# Side-chain changes in a nanobody against a phage head-tail connector protein

The target is a phage gp6-like head-tail connector protein from the Terrabacteria group: MSVSSNLLNLVKSSLMISESESFADTELSALIESALTLVKSTGVSDTHLLDHDVQSLVLIYVKTFFGFKGDGSVKELPQAFYFLLKQVSISKGT

The starting binder is a nanobody (VHH): QVQLVESGGGLVQAEGSLRLSCLVSGDLFSKGIVGWYRQAPGKQREFVARIGVFDHIEYADSVRGRFTISKDNSKKTLYLQMGSLQPEDTAVYYCRLELPRSYWGQGTQVTVSS

The predicted pose of the binder on its target:
């Protein structure tokens, strides 16, 4: 199964959304893909994308942007995200 | 708000060089993925090059070895040095910042004459 599908289940569980409720699946899947793109953009290989520290990055990313309207306002990831991302990139990047 | 403004396009002869710049307003420049895309007439917009948050760089195969992407975080400016230009490189070049959605510039025209 795809990395994105596995992470969707994790993310929905973290947000207290049952697996049978699909109302947010499109938005959540798009955010998961964006988070993974950001992680890979640091050199982290696909073999690490289900590691627990990467799962934590995905959760923070999704929780930051889920429900964000995109109405011209700017939203940033917390500094803790970039600290963790840096640690992951050092240990698991190329 | 985030705005991206490309500059440096123009007309150049084959085998020539151009340097594109993209000035990014706002505080997101160092926080997301920045890159260059291009769109030739009648074609879909295609990836050219990108830089990740911690300076990991990727190029499209068609430009590897000829183009160099770089950035200056203090000036909030993304660059594309284009060398060995060919008529096939003719396109509108777009700057992109991604976090979480894409922010695009208006584009700058590059025309390579034979």
């Amino acid at each position: 199964m795809s990395v994105s599908s596995n992470l969707l289940n994790l993310v929905k569980s973290s947000l207290m959304i049952s697996e049978s409720e699909s109302f947010a699946d499109t938005e959540l899947s798009a955010l998961i893909e964006s988070a993974l793109t950001l992680v890979k953009s640091t050199g982290v290989s696909d073999t690490h994308l289900l590691d627990h520290d990467v799962q934590s990055l995905v959760l923070i990313y999704v929780k930051t942007f889920f429900g964000f309207k995109g109405d011209g306002s700017v939203k940033e990831l917390p500094q803790a995200f970039y600290f963790l991302l840096k640690q992951v990139s050092i240990s698991k990047g190329t | 708000q985030v705005q991206l403004v490309e500059s440096g396009g123009g007309l150049v002869q084959a085998e020539g060089s151009l340097r594109l710049s993209c000035l990014v307003s706002g505080d997101l420049f160092s926080k997301g993925i920045v890159g260059w895309y291009r769109q030739a007439p009648g074609k879909q917009r295609e990836f050219v090059a990108r830089i990740g948050v911690f300076d990991h760089i990727e190029y499209a195969d068609s430009v590897r070895g000829r183009f160099t992407i770089s950035k200056d975080n203090s000036k909030k400016t993304l660059y594309l040095q284009m060398g060995s230009l060919q008529p096939e490189d003719t396109a509108v070049y777009y700057c992109r910042l991604e976090l979480p959605r894409s922010y695009w510039g208006q584009g700058t025209q590059v025309t390579v004459s034979s």

The site on the target includes helical stretches around Thr37 to Thr42, Tyr61 to Phe65 and Gln79 to Ser89, along with a loop carrying Val74, Glu76 and Leu77. The nanobody meets it mainly through its binding loops, CDR1, CDR2 and CDR3. Residues are numbered sequentially along each chain, without an antibody numbering scheme.

Binding has not been measured; all structures and outcomes here are computed predictions. Each candidate makes one change to the best design so far and is compared with it.

Candidate 1. Leu28Met, in CDR1, makes the modelled interaction weaker. Methionine rests against target Val74 as leucine does, so that contact does not explain the drop. Elsewhere, binder Gln1 leaves target Gly72 and binder Asp27 is no longer near target Glu76, which may reflect a small shift of this edge of the nanobody.

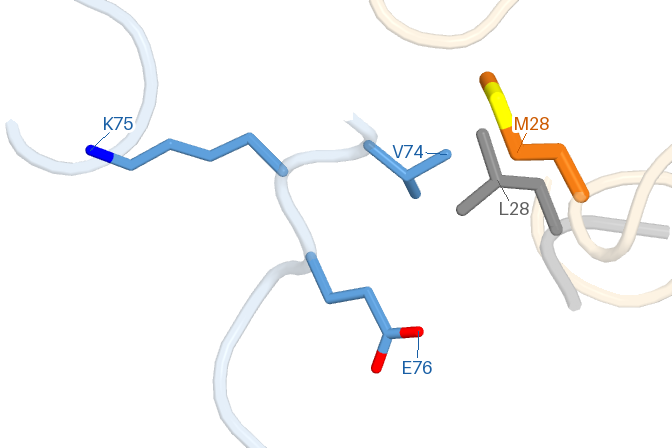
Leu28Met is shown with the old side chain in gray, the new one in orange, and target Val74, Lys75 and Glu76 in blue. Throughout, dashed lines are the polar contacts of just the one model drawn; a bond that most other predictions lack is treated as absent in the text.

Candidate 2. Leu99Ala, in CDR3, is predicted to destabilize the complex. Leucine reaches a hydrophobic patch formed by target Tyr61, Phe65 and Leu77, whereas alanine makes no lasting contact, probably because its methyl group is too short. Binder Gln1 and Leu28 also lose their contacts with the target loop.

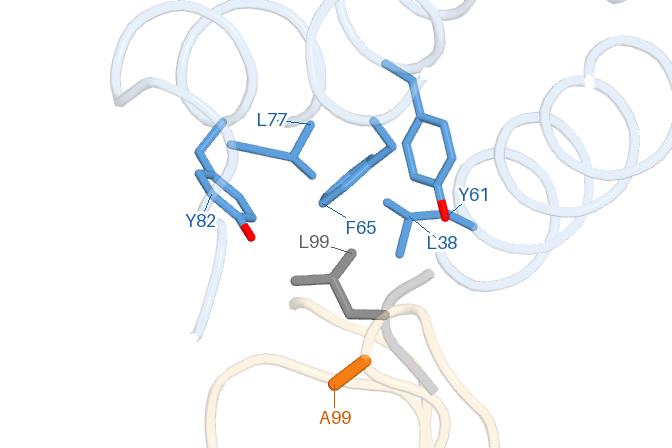
Leu99Ala is shown with target Leu38, Tyr61, Phe65, Leu77 and Tyr82.

Candidate 3. With Phe54Leu, in CDR2, the design ranks far lower. The phenylalanine ring lies against target Thr42, Leu85 and Lys86, bridging separate helical stretches. With leucine, the model cannot place the nanobody reliably, which suggests that hydrophobic character alone is insufficient here.

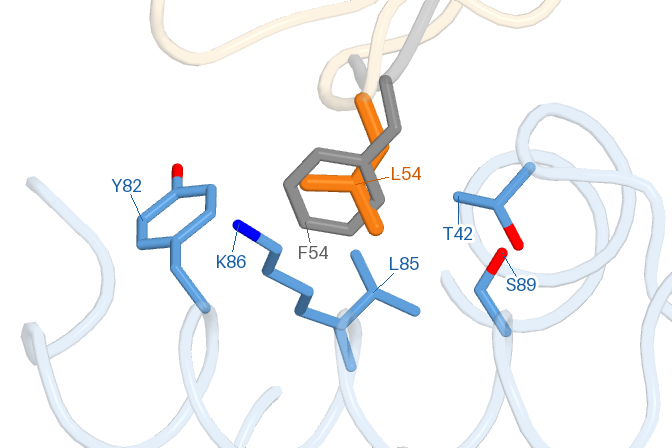
Phe54Leu appears beside target Thr42, Leu85 and Lys86.

Candidate 4. Phe54Pro leaves the nanobody much less likely to bind, by the model. No dependable bound arrangement emerges, so there are no new contacts to read. Proline both removes the aromatic ring from the target helices and restricts the CDR2 backbone, and either could contribute.

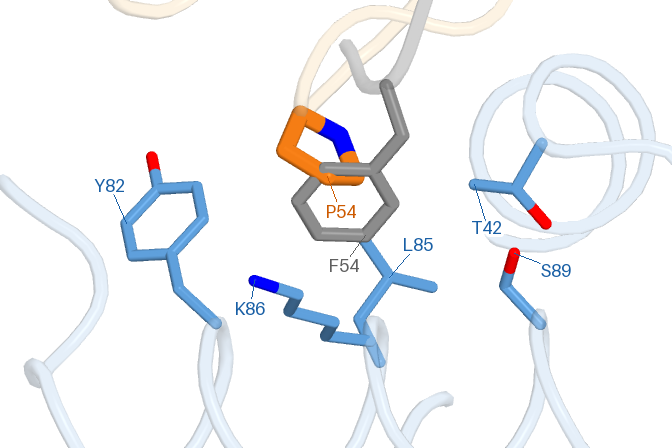
Target Thr42, Leu85 and Lys86 are drawn around Phe54Pro.

Candidate 5. Gly52Pro, also in CDR2, is predicted to destabilize the complex severely. Glycine only grazes target Ser41, yet with proline the placement of the whole binder becomes uncertain. Glycine's value may lie in its small size or in the backbone shapes it allows just before binder Phe54.

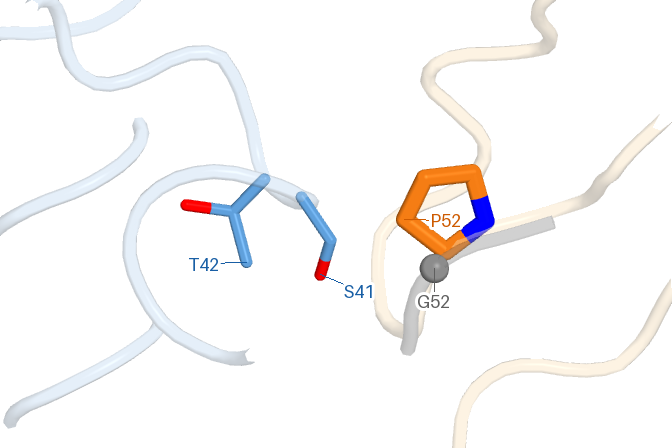
Gly52Pro is shown next to target Ser41 and Thr42.

Candidate 6. The modelled interaction gets much weaker with Phe54Ile. The ring's packing against target Thr42, Leu85 and Lys86 gives way to a complex too uncertain to interpret. Isoleucine is nonpolar, but its branched shape is probably a poor substitute for a broad, flat face.

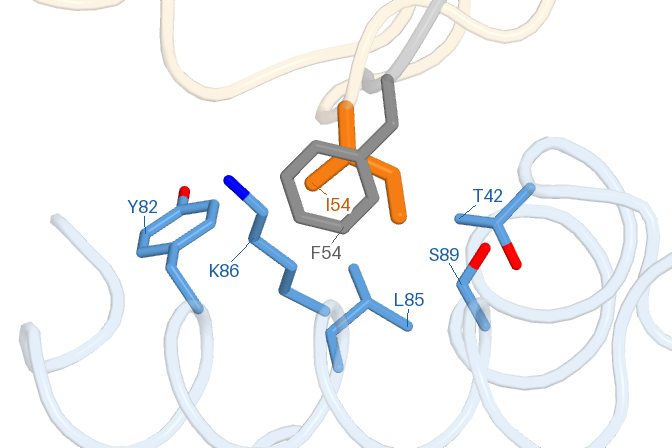
Phe54Ile is drawn with target Thr42, Tyr82, Leu85 and Lys86.

Candidate 7. Phe54His ranks far below the starting design. Histidine offers a flat aromatic ring, but the model again finds no convincing way to seat the binder. A smaller, more polar ring seems ill suited to target Leu85 and the hydrocarbon stem of Lys86.

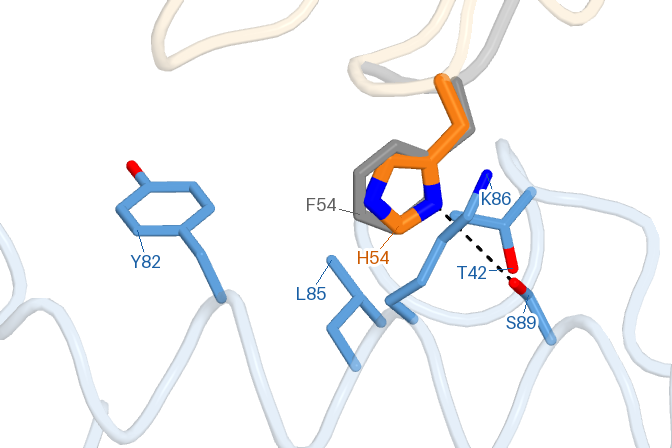
Phe54His appears with target Thr42, Leu85, Lys86 and Ser89.

Candidate 8. Val53Trp, in CDR2, makes binding far less likely, by the model. Valine sits against target Tyr82, while the tryptophan variant has no trustworthy position on the target. The bulky indole may not fit between the loop and the helices, although no contacts are available to confirm this.

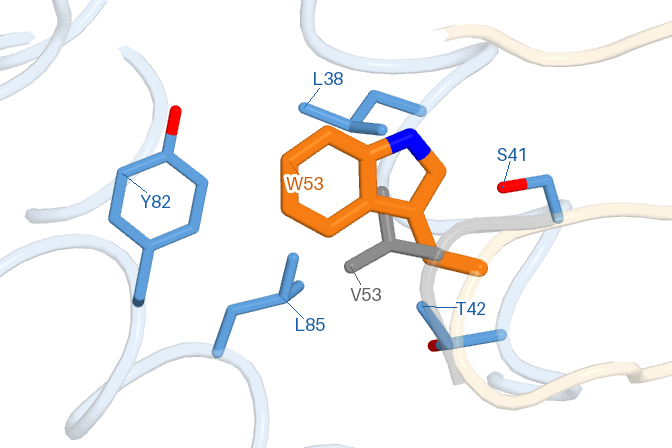
Val53Trp is shown among target Leu38, Ser41, Thr42, Tyr82 and Leu85.

Candidate 9. Phe54Val greatly weakens the modelled interaction. Valine probably cannot span the surface from target Thr42 to Lys86 that phenylalanine covers, and the predicted complex is unreliable. The starting sequence remains the best design so far.

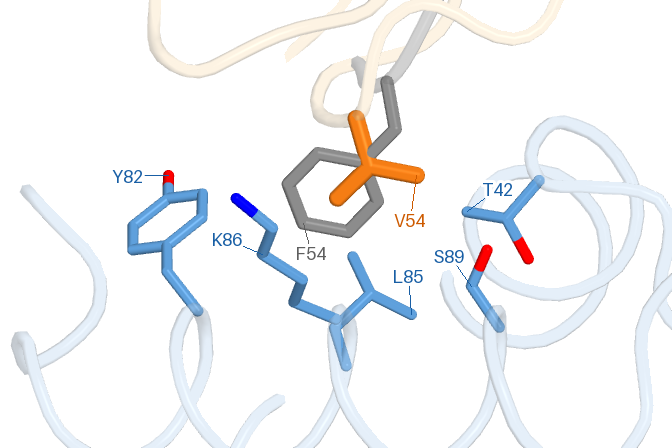
Phe54Val is drawn beside target Thr42, Leu85 and Lys86.

Candidate 10. Ile57Ala, in CDR2, is predicted to stabilize the complex and is carried forward. Neither residue makes a persistent contact with the target. Elsewhere, binder Gln1 loses target Gly72 and binder Val53 loses target Tyr82, so the contacts do not account for the gain. An indirect effect on how CDR2 settles is one possibility.

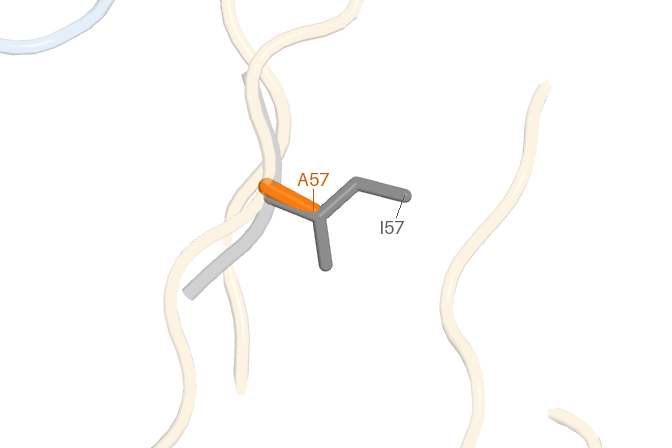
Ile57Ala is shown with no target residue near enough to draw.

Candidate 11. Leu99Gln, added to the design carrying Ala57, ranks lower. Leucine's packing against target Phe65 and Leu77 is exchanged for a hydrogen bond to target Tyr82, and binder Arg101 gains contact with target Gly70. Together with the alanine result, this suggests that covering the hydrophobic patch is worth more than the new polar bond. Leucine stays.

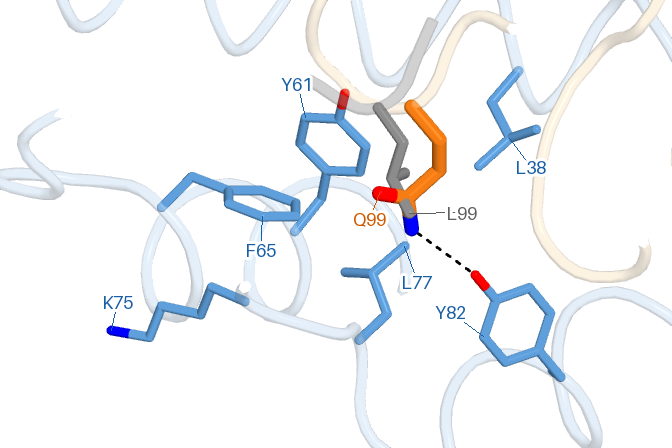
Leu99Gln appears with target Tyr61, Phe65, Leu77 and Tyr82.

Candidate 12. With Pro100Ala, in CDR3, the modelled interaction gets stronger, and the change joins Ile57Ala in the best design so far. Proline leans on target Tyr61 and Phe65. Alanine keeps the Phe65 contact and forms a backbone hydrogen bond to Tyr61. Proline has no amide hydrogen and constrains its backbone, so replacing it plausibly makes this bond possible.

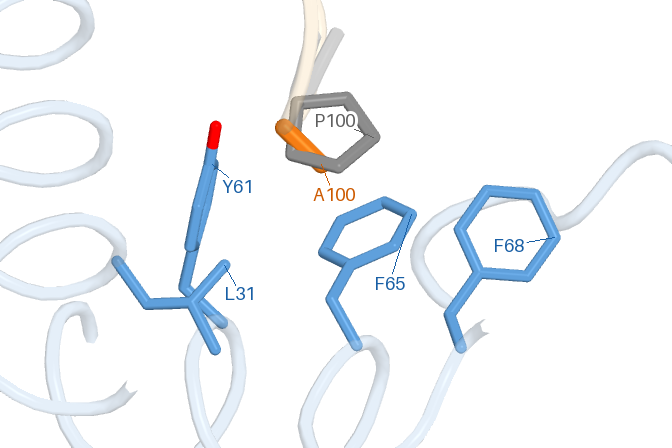
Pro100Ala is shown with target Leu31, Tyr61, Phe65 and Phe68.

Candidate 13. Asp27Arg, in CDR1, leaves the ranking essentially unchanged and is not kept. Aspartate puts a negative charge near negatively charged target Glu76, whereas arginine lies against that residue and forms a salt bridge. Water may screen these charges, or the cost of ordering a long side chain may offset the attraction.

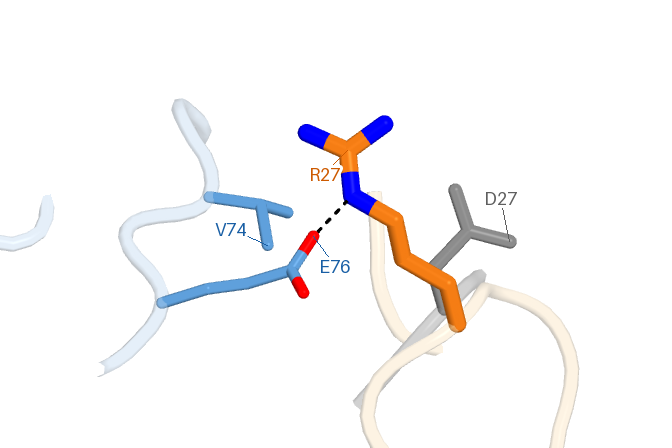
Asp27Arg is drawn next to target Val74 and Glu76.

Candidate 14. Gly52Asp makes the nanobody less likely to bind, by the model. Where glycine only brushes target Ser41, aspartate presses against Ser41 and Thr42 and hydrogen-bonds to the Thr42 backbone. Binder Val53 gains contact with target Leu38, but binder His56 loses target Ser41 and Gly43. As with proline, replacing glycine may disturb the fit of CDR2, so added contacts need not mean a better design.

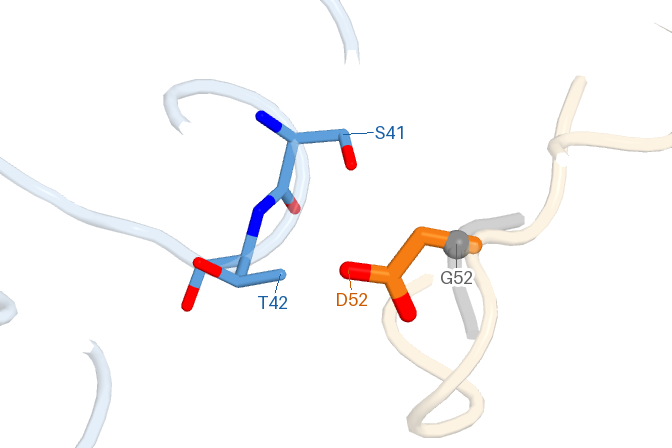
Gly52Asp appears beside target Ser41 and Thr42.

Candidate 15. Leu28Lys ranks about level with the best design so far, which keeps its leucine. That leucine touches target Val74 and Glu76, while lysine only skims target Lys75. The packing therefore seems dispensable in this design, and the earlier drop with methionine remains unexplained.

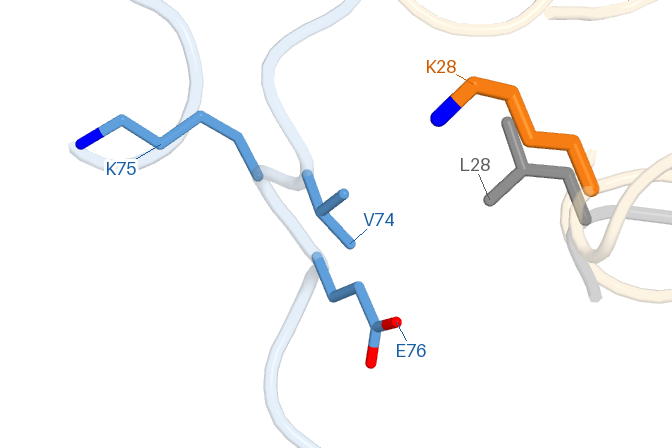
Leu28Lys is shown with target Val74, Lys75 and Glu76.

Candidate 16. Ala100Asp has little effect on the predicted stability of the complex, so alanine is retained. Aspartate preserves the backbone hydrogen bond to target Tyr61 and the contact with Phe65, and binder Leu99 gains its own backbone bond to Tyr61. Similar results from such different side chains support the idea that the backbone matters most at position 100.

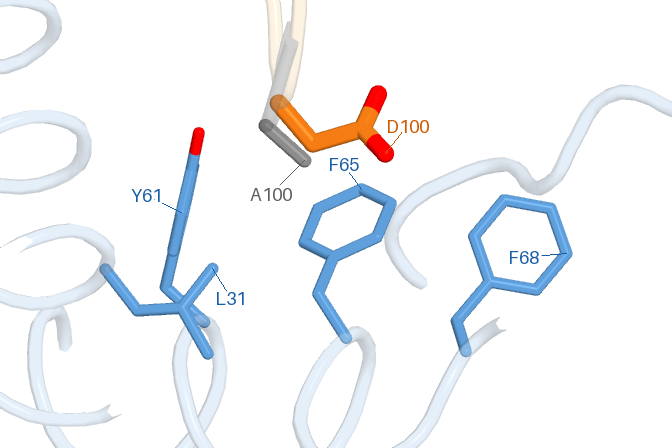
Ala100Asp is drawn with target Leu31, Tyr61, Phe65 and Phe68.

The best design overall is Ile57Ala/Pro100Ala, which ranks far higher than the start and has a confidently predicted interface: QVQLVESGGGLVQAEGSLRLSCLVSGDLFSKGIVGWYRQAPGKQREFVARIGVFDHAEYADSVRGRFTISKDNSKKTLYLQMGSLQPEDTAVYYCRLELARSYWGQGTQVTVSS

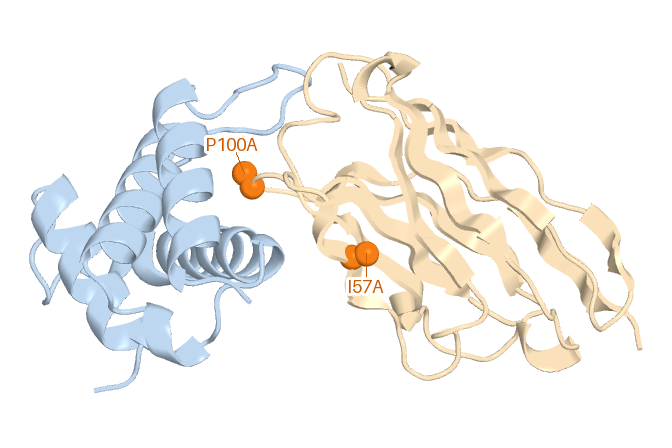
The whole final complex is shown with the target in pale blue, the binder in pale orange, and the Ile57Ala/Pro100Ala side chains as orange spheres.

Against this target, the predictions favor hydrophobic anchors of the right shape. Binder position 54 calls for phenylalanine against target Thr42, Leu85 and Lys86, and position 99 does best with leucine beside target Phe65. Binder Lys31 meets target Tyr82, while binder Ile33 and His56 cover the target stretch from Thr37 to Gly43, although alternatives at those positions are untested.

The predictions also favor glycine at binder position 52, alanine over isoleucine at 57, and a residue at 100 whose backbone can hydrogen-bond to target Tyr61, such as alanine or aspartate. A positive charge at 27 or 28 brings no predicted gain. The things to avoid, by the model, are aliphatic residues or histidine at 54, tryptophan at 53, proline or aspartate at 52, methionine at 28, and a short or polar side chain at 99.